A single tryptophan, set in a loop among tyrosines and many charged side chains, marks the binding site examined here. The target is tRNA-uridine aminocarboxypropyltransferase 1 from Hexacorallia, possibly represented by just one domain, and the binder is a 75-residue minibinder with three helices. All structures and outcomes described here are computational predictions, and none is an experimental measurement.

Target sequence: MAADSRECSSKIESKLNPFSDMKLASFEALNNVERRACAKCKSSRKYYCYKCYVVVGIDRSLIPVVKLPLQVHIVKHQLEVDGKSTSSHAAIMAAENVVIHDFPDVPEFKSKEKVVLVYPCETALTLSQLGKQSNCETENINQNIEEVVFIDSTWQQAHKIITDKRLENIQRIKIEDAKTYFWRTQRKPNTCLATIEAVYYFFKEYDKYILEREYDGRYDNLLYLFAFQYQRVQQEQRKSKRRKTSSMTDKQACCQKSRKLE

Starting binder sequence: MTEKQKALKKEIYDMAKDAIHLLRLDPEEAFEKLYEEVKGTPFAQFGVTEEEGEKVYEDRVADYLKEIEERRRRQ

Predicted starting complex, target first:
Amino acid sequence: MAADSRECSSKIESKLNPFSDMKLASFEALNNVERRACAKCKSSRKYYCYKCYVVVGIDRSLIPVVKLPLQVHIVKHQLEVDGKSTSSHAAIMAAENVVIHDFPDVPEFKSKEKVVLVYPCETALTLSQLGKQSNCETENINQNIEEVVFIDSTWQQAHKIITDKRLENIQRIKIEDAKTYFWRTQRKPNTCLATIEAVYYFFKEYDKYILEREYDGRYDNLLYLFAFQYQRVQQEQRKSKRRKTSSMTDKQACCQKSRKLE
Amino acid sequence: MTEKQKALKKEIYDMAKDAIHLLRLDPEEAFEKLYEEVKGTPFAQFGVTEEEGEKVYEDRVADYLKEIEERRRRQ
């Protein structure tokens, strides 16, 4: 009975944490972090500054670093609420490889044949398909990918970015496993993956189909802040459900009084 | 507005943007949650009375929601 209960509890904990099978660093360094001004922009932040892409209130050496095999460009369009973007997670976790560009600032490439752009469209290839096309020495040379571009915007705003002349004639790539989500962070019908999820899955597929190497979890910490955010949101949702029940009772009584006075 | 009230107004703005980012909240939800965090001690730390802090908070909320509506019309 006791042994079975312990095993059951372990399985329940795994089902409640979609990141449980990942090689993530501990969140202990993020416990007891206090709000501080960002050293760069002086805005009041907790944990990290999503505008300056630096940690706040903690020694950066306590937060994992991810190294990526490509230069990463994220072209970001200003959203309705700037803070909902996860592109900052990539810039913090893989700072040596990630540059964020605020549209209309768009990177210009001298060797577009060495660049791919993640955008699901009719001409987009999967990395599996791109790997198969390189079955001769000339094609292998043309598959020497050095840089990847991601778009961080609404689907509608992505059209404005994708039609920029600086991004013409770059091979479009679509993520093959886009239906797999760690956590649904948005409910907008035209967004399937958070930007950090797209970066993560792209590099897993890049390892598999282009580098042809077995994945050992080397990119899992790209999701470190995303998984921490999941934990925080879940905690606040439990608090909000208790508060919402109490607040709904108070609001209902207030609304009934107002209607009676009409 | 005094300089103390302006500093508080900026702090509330920064805290709201942080809450939206960290907790994936709509602006209205963020300000509802944030009010419970700033009430009392944070007002005193900025050298404002409870009454002054309440007015600054309401002013910040109104300004931010107006800003969001203007962005929606431009998109």

Each step edits the parent, meaning the best design so far, and is judged against it.

## Step 1: K17→D/P42→L

The paired edit K17→D/P42→L ranks better than the starting design. Binder K17, on helix 1, places its positive charge near that of target K51, whereas the aspartate forms a salt bridge with the same lysine. Binder position 42, on helix 2, has no lasting contact with the target as either proline or leucine. Elsewhere, binder R24 stops resting against target K84.

Turning a repulsion into an attraction is the likeliest explanation, although the two edits are not tested separately. Both are carried forward.

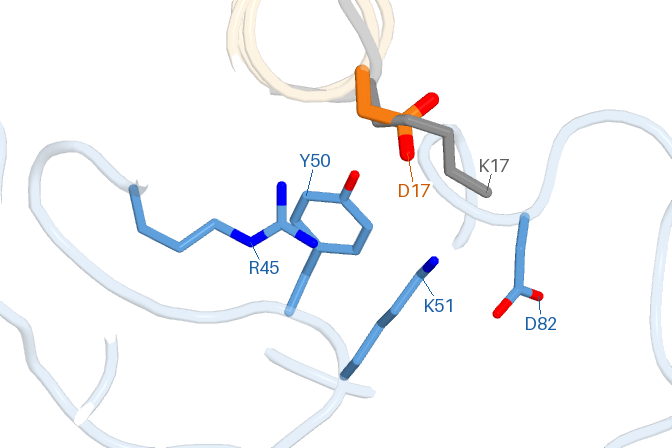
K17→D near target R45, Y50, K51 and D82, with the old side chain in gray, the new one in orange and target residues in blue. Each close-up shows one of several predicted models, with close polar atoms joined by dashes; the text goes by what most predictions agree on, which may be fewer bonds.

## Step 2: R60→M

R60→M is predicted to boost binding. Neither side chain at this helix 3 position engages the target consistently, so the contacts offer no direct explanation. The differences appear elsewhere: binder D14 gains a backbone hydrogen bond to target R45, binder P27 meets target V81, and binder R71 meets target Q78. The backbone of binder L22 loses a hydrogen bond to target Q229. Methionine may subtly alter how the helices settle together, and the variant becomes the parent.

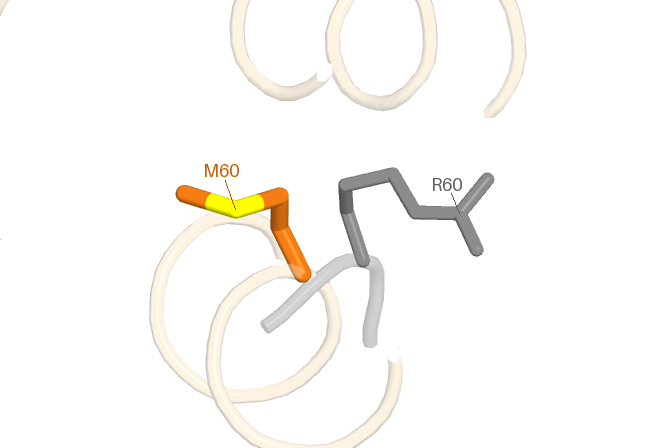
R60→M, with no target residue near enough to be drawn.

## Step 3: L22→E

With L22→E, the modelled interaction gets weaker. The parent's leucine, on helix 1, lies against target Y47 and Y48. Glutamate keeps touching Y48 and hydrogen-bonds to it, forms a salt bridge with target R232, and makes a backbone hydrogen bond to target Q229, but it no longer reaches Y47. Binder D18 also gains a hydrogen bond to target Y50.

These polar gains apparently do not repay the loss of a nonpolar side chain against the tyrosine rings, perhaps because a carboxylate is costly to strip of water. Leucine stays.

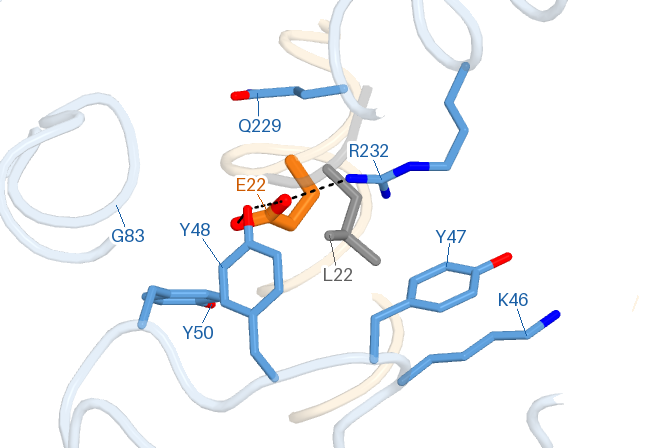
L22→E among target K46, Y47, Y48, Y50, G83, Q229 and R232.

## Step 4: R24→G

The R24→G variant is expected to be a weaker binder. From the loop after helix 1, binder R24 stretches along target W183, the site's tryptophan, and Q229. Glycine gives up both contacts and only grazes target K84. Further away, binder D17 loses its salt bridges to target R45 and K51, among other rearrangements.

Arginine's long chain and flat, charged tip suit an aromatic neighbour. Removing them, and making the loop more flexible, probably loosens the fit beyond this one position. The edit is dropped.

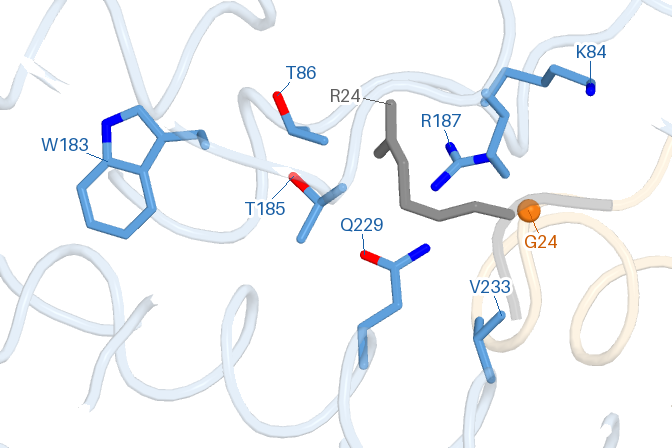
R24→G beside target K84, T86, W183, T185, R187, Q229 and V233.

## Step 5: R72→Y

R72→Y leaves the ranking about where it was. Binder R72, on helix 3, both leans against target E80 and forms a salt bridge with it. Tyrosine preserves the close contact without the charge pairing, while binder R71 now sits near the similarly charged target K51. The salt bridge therefore seems dispensable when another large side chain covers E80. The parent is unchanged.

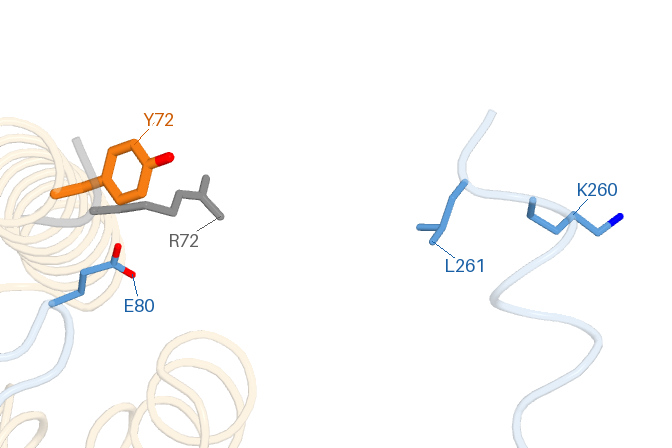
R72→Y with target E80, K260 and L261.

## Step 6: D17→T/D18→L

D17→T/D18→L ranks far worse. In the parent, these helix 1 aspartates face a basic patch of the target. D17 forms salt bridges with R45 and K51 and a hydrogen bond with Y50, while D18 pairs with R35 and R45 and hydrogen-bonds to the backbone of K46.

The variant cannot be placed reliably on the target, so its own contacts are unknown. Neutralizing both aspartates plausibly leaves the patch without partners, though this step cannot divide the cost between them. Neither edit is kept.

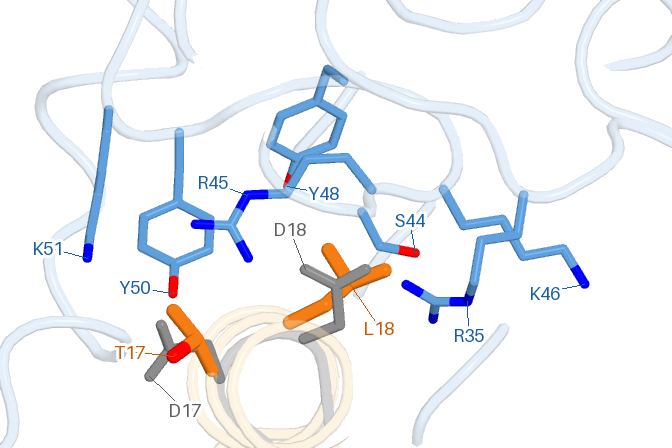
D17→T/D18→L, laid onto the parent's pose, with target R35, S44, R45, K46, Y48, Y50 and K51.

## Step 7: Q75→T

Predicted binding is essentially unchanged by Q75→T. The glutamine, the binder's last residue, hydrogen-bonds to target Q157 and to the backbone of target Q78. The shorter threonine merely brushes target Q157 and K160. Chain ends tend to be mobile and wet, which may be why these hydrogen bonds count for little. The parent retains its glutamine.

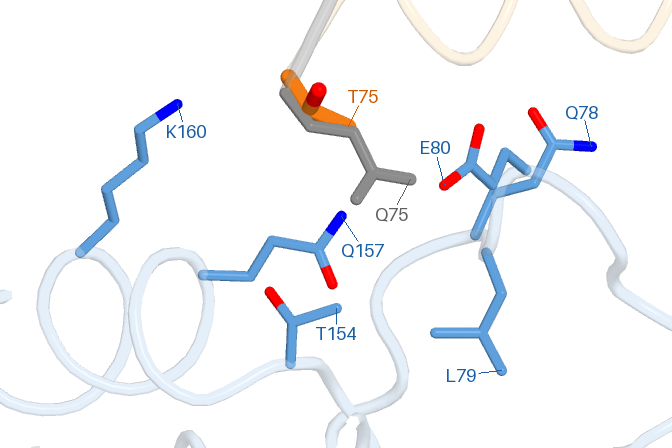
Q75→T near target Q78, L79, E80, T154, Q157 and K160.

## Step 8: R24→G/R71→E

Combining R24→G/R71→E is predicted to diminish binding sharply. In the parent, binder R24 contacts target W183 and Q229, while binder R71, on helix 3, lies along target Q78 and E80 and hydrogen-bonds to the E80 backbone. No trustworthy bound arrangement emerges for the variant.

R24→G alone costs less in step 4, so R71→E appears to add to the damage, at least alongside the glycine. A glutamate here would bring negative charge close to target E80. Both edits are discarded.

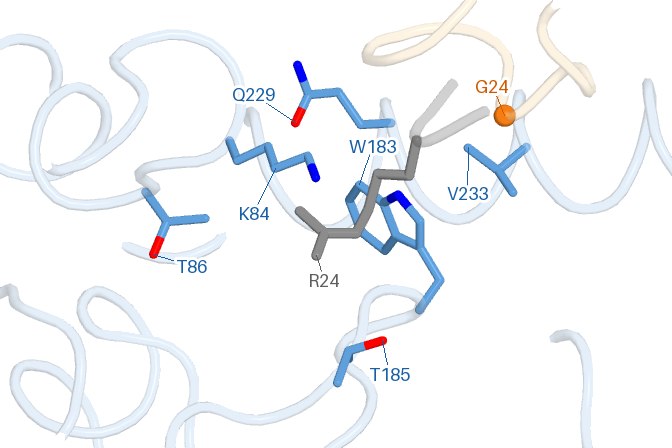
The R24→G edit of this pair, with target K84, T86, W183, T185, Q229 and V233.

## Step 9: L23→F/P27→S

After L23→F/P27→S, the modelled interaction is much weaker. Binder L23, at the end of helix 1, nestles against target R232 and E236, and binder P27, early in helix 2, touches target V81. The variant's position on the target is too uncertain to read contacts from.

Phenylalanine may be too bulky for the space, or serine may lack the rigidity and nonpolar surface of proline. The step cannot distinguish these possibilities, and the parent stands.

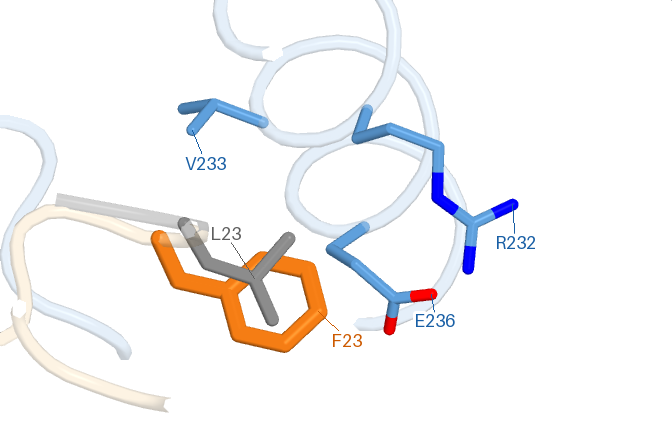
The L23→F edit of this pair, beside target R232, V233 and E236.

## Step 10: M15→I

M15→I yields a design that is expected to be a stronger binder. Methionine and isoleucine both rest against target R35 from helix 1. Elsewhere, binder D14 loses its backbone hydrogen bond to target R45, binder D17 loses its salt bridge to target K51, and binder R71 sits near the positive charge of K51.

These contacts do not account for the gain. Possibly the stiffer, branched isoleucine fits the aliphatic part of R35 more snugly. This variant becomes the parent.

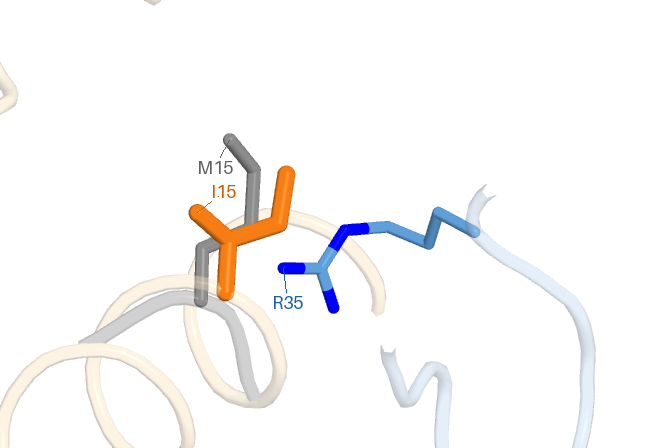
M15→I against target R35.

## Step 11: D17→E/E28→Q

The D17→E/E28→Q variant ranks worse. Binder D17 now pairs with target R45 and both touches and hydrogen-bonds to target Y50. The longer glutamate bridges to R45 and K51 but gives up Y50. On helix 2, binder E28 has no regular partner, and glutamine only skims target S258 and E262. The backbones of binder R24 and L25 also lose their hydrogen bonds to target K84.

Aspartate's shorter reach may suit this spot better than an added salt bridge does, but E28→Q could share the responsibility. Neither edit is adopted.

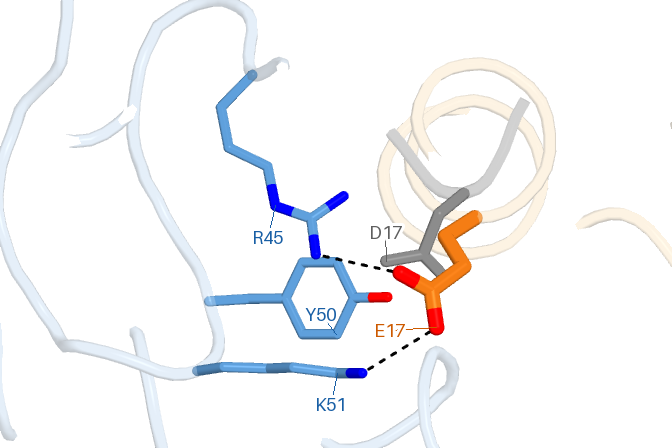
The D17→E edit of this pair, with target R45, Y50 and K51.

## Step 12: K10→E/R72→T

A large drop in predicted binding follows K10→E/R72→T. Binder K10, on helix 1, donates a hydrogen bond to the backbone of target K42, which a glutamate side chain cannot do. Binder R72 covers and pairs with target E80, which the small threonine does not reach. Neither new residue holds a target contact, and the links from binder D17 to target Y50 and binder L25 to target K84 also suffer.

Since tyrosine is tolerated at position 72, any cost there more likely reflects lost bulk than lost charge. The share due to K10→E is unknown, and the parent is retained.

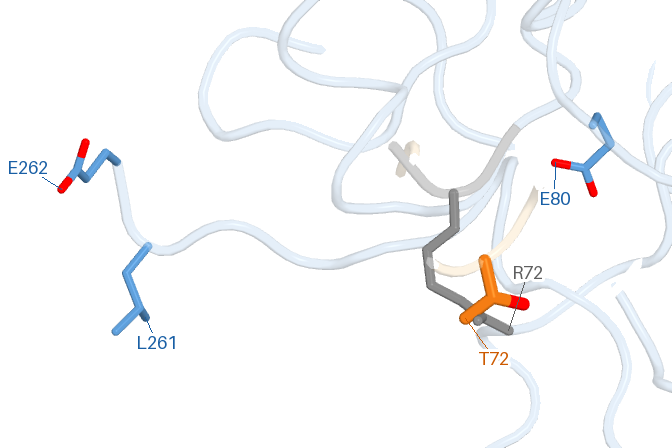
The R72→T edit of this pair, near target E80, L261 and E262.

## Step 13: D18→H

D18→H is expected to give a far weaker binder. The aspartate bridges target R35 and R45 and accepts a hydrogen bond from the backbone of target K46. With histidine, the prediction finds no dependable way to dock the binder.

A larger, mostly neutral ring is a poor substitute for a compact carboxylate between arginines. This single edit shows that position 18 is sensitive by itself, in keeping with step 6. Aspartate remains.

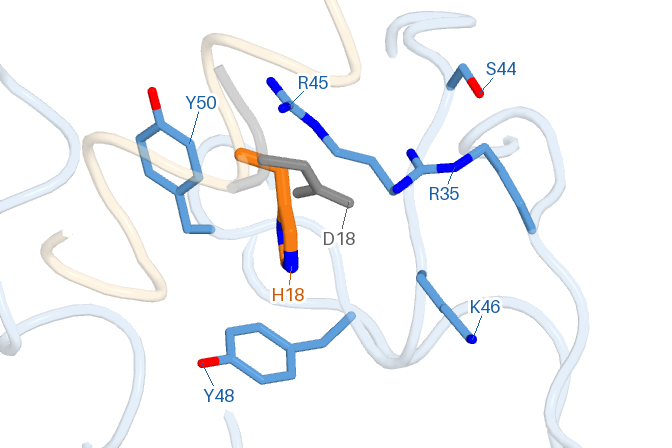
D18→H, laid onto the parent's pose, with target R35, S44, R45, K46, Y48 and Y50.

## Step 14: L22→G

L22→G ranks far below the parent. The leucine's contacts with target Y47 and Y48 vanish, leaving glycine with a backbone hydrogen bond to target Q229. The binder moves on the target, binder H21 loses its hold on target Y48, and binder K10 lets go of target K42.

Together with step 3, this suggests that the tyrosines need a substantial nonpolar partner, which glutamate supplies only partly and glycine not at all. Glycine may also destabilize the helix. The edit is not kept.

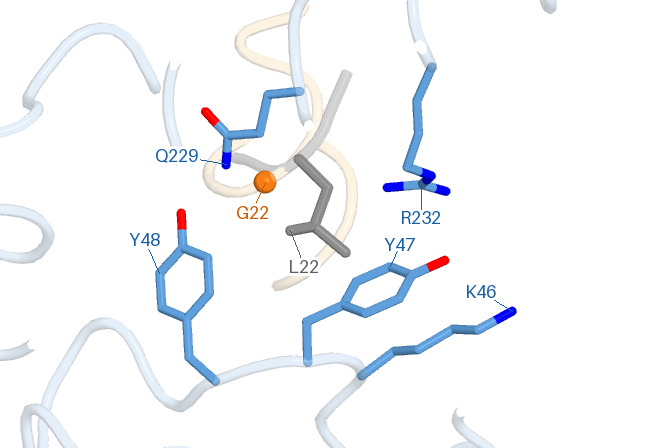
L22→G with target K46, Y47, Y48, Q229 and R232.

## Step 15: D17→V

The modelled interaction weakens greatly with D17→V. Valine still touches target Y50, but it can make neither the aspartate's hydrogen bond to that residue nor its salt bridge to target R45. The binder settles differently, and the backbones of its R24 and L25 release target K84.

Nonpolar contact alone seems insufficient here. A preference for a short acid fits the lysine, threonine and glutamate variants too, although those involve second edits. The parent keeps D17.

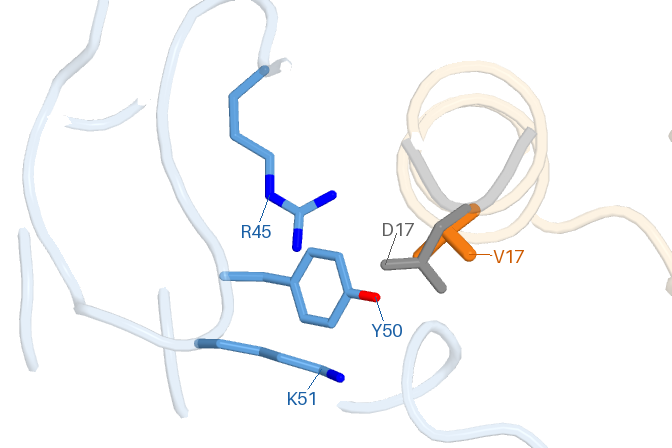
D17→V beside target R45, Y50 and K51.

## Step 16: D14→T

D14→T is predicted to diminish binding severely. Binder D14, on helix 1, sits against the target strand at S43 and S44 and hydrogen-bonds to the S44 backbone. The threonine variant has no well-defined placement on the target. Its neutral, branched side chain probably cannot reproduce the carboxylate's bond to the strand, and it is set aside.

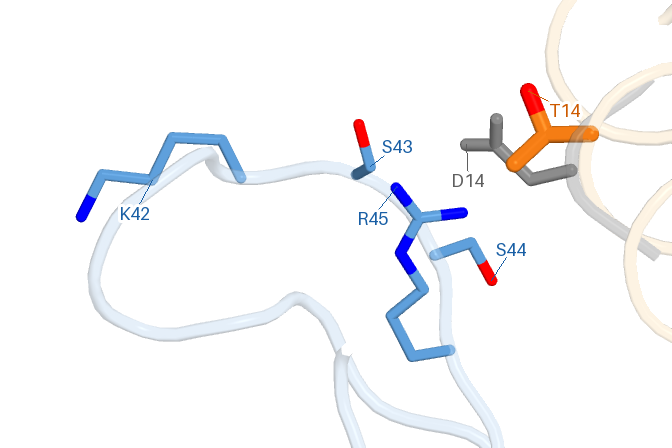
D14→T along target K42, S43, S44 and R45.

## The final design

The best design is the one from step 10, carrying M15→I/K17→D/P42→L/R60→M. It ranks far better than the start, and its interface is predicted with confidence.

Final binder sequence: MTEKQKALKKEIYDIADDAIHLLRLDPEEAFEKLYEEVKGTLFAQFGVTEEEGEKVYEDMVADYLKEIEERRRRQ

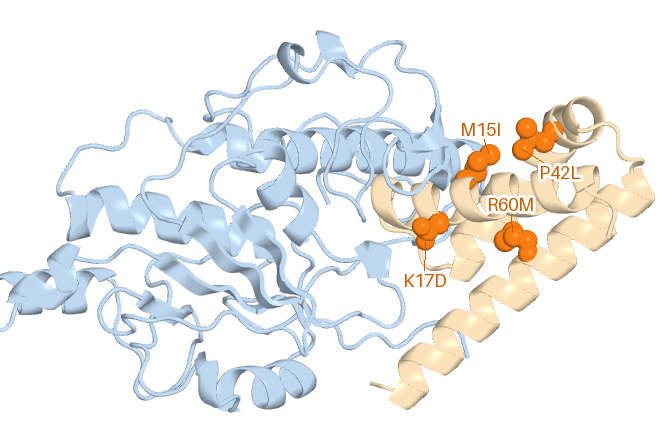
The whole final complex, with the target in pale blue, the binder in pale orange and the side chains that differ from the start as orange spheres.

## What the target wants

The predictions favor a helix that presents aspartates at binder positions 14, 17 and 18 to the target's S43–K46 stretch and neighbouring R35 and Y50. They also favor nonpolar side chains close by: isoleucine at 15 against target R35, and leucine at 22 against target Y47 and Y48. Binder H21 contacts target Y48, Y50 and G83, but is never varied.

Beyond helix 1, the predictions favor arginine at binder position 24 against target W183, and probably a large side chain at 72 over target E80. Binder K10, L23, P27 and R71 are sensibly retained, though the evidence comes only from paired edits. Position 75 tolerates threonine.

The changes to avoid are neutral replacements for the three aspartates, glycine at 22 or 24, and probably positive charge at 17. An extra salt bridge is not expected to help when it comes at the expense of contact with the target's tyrosines.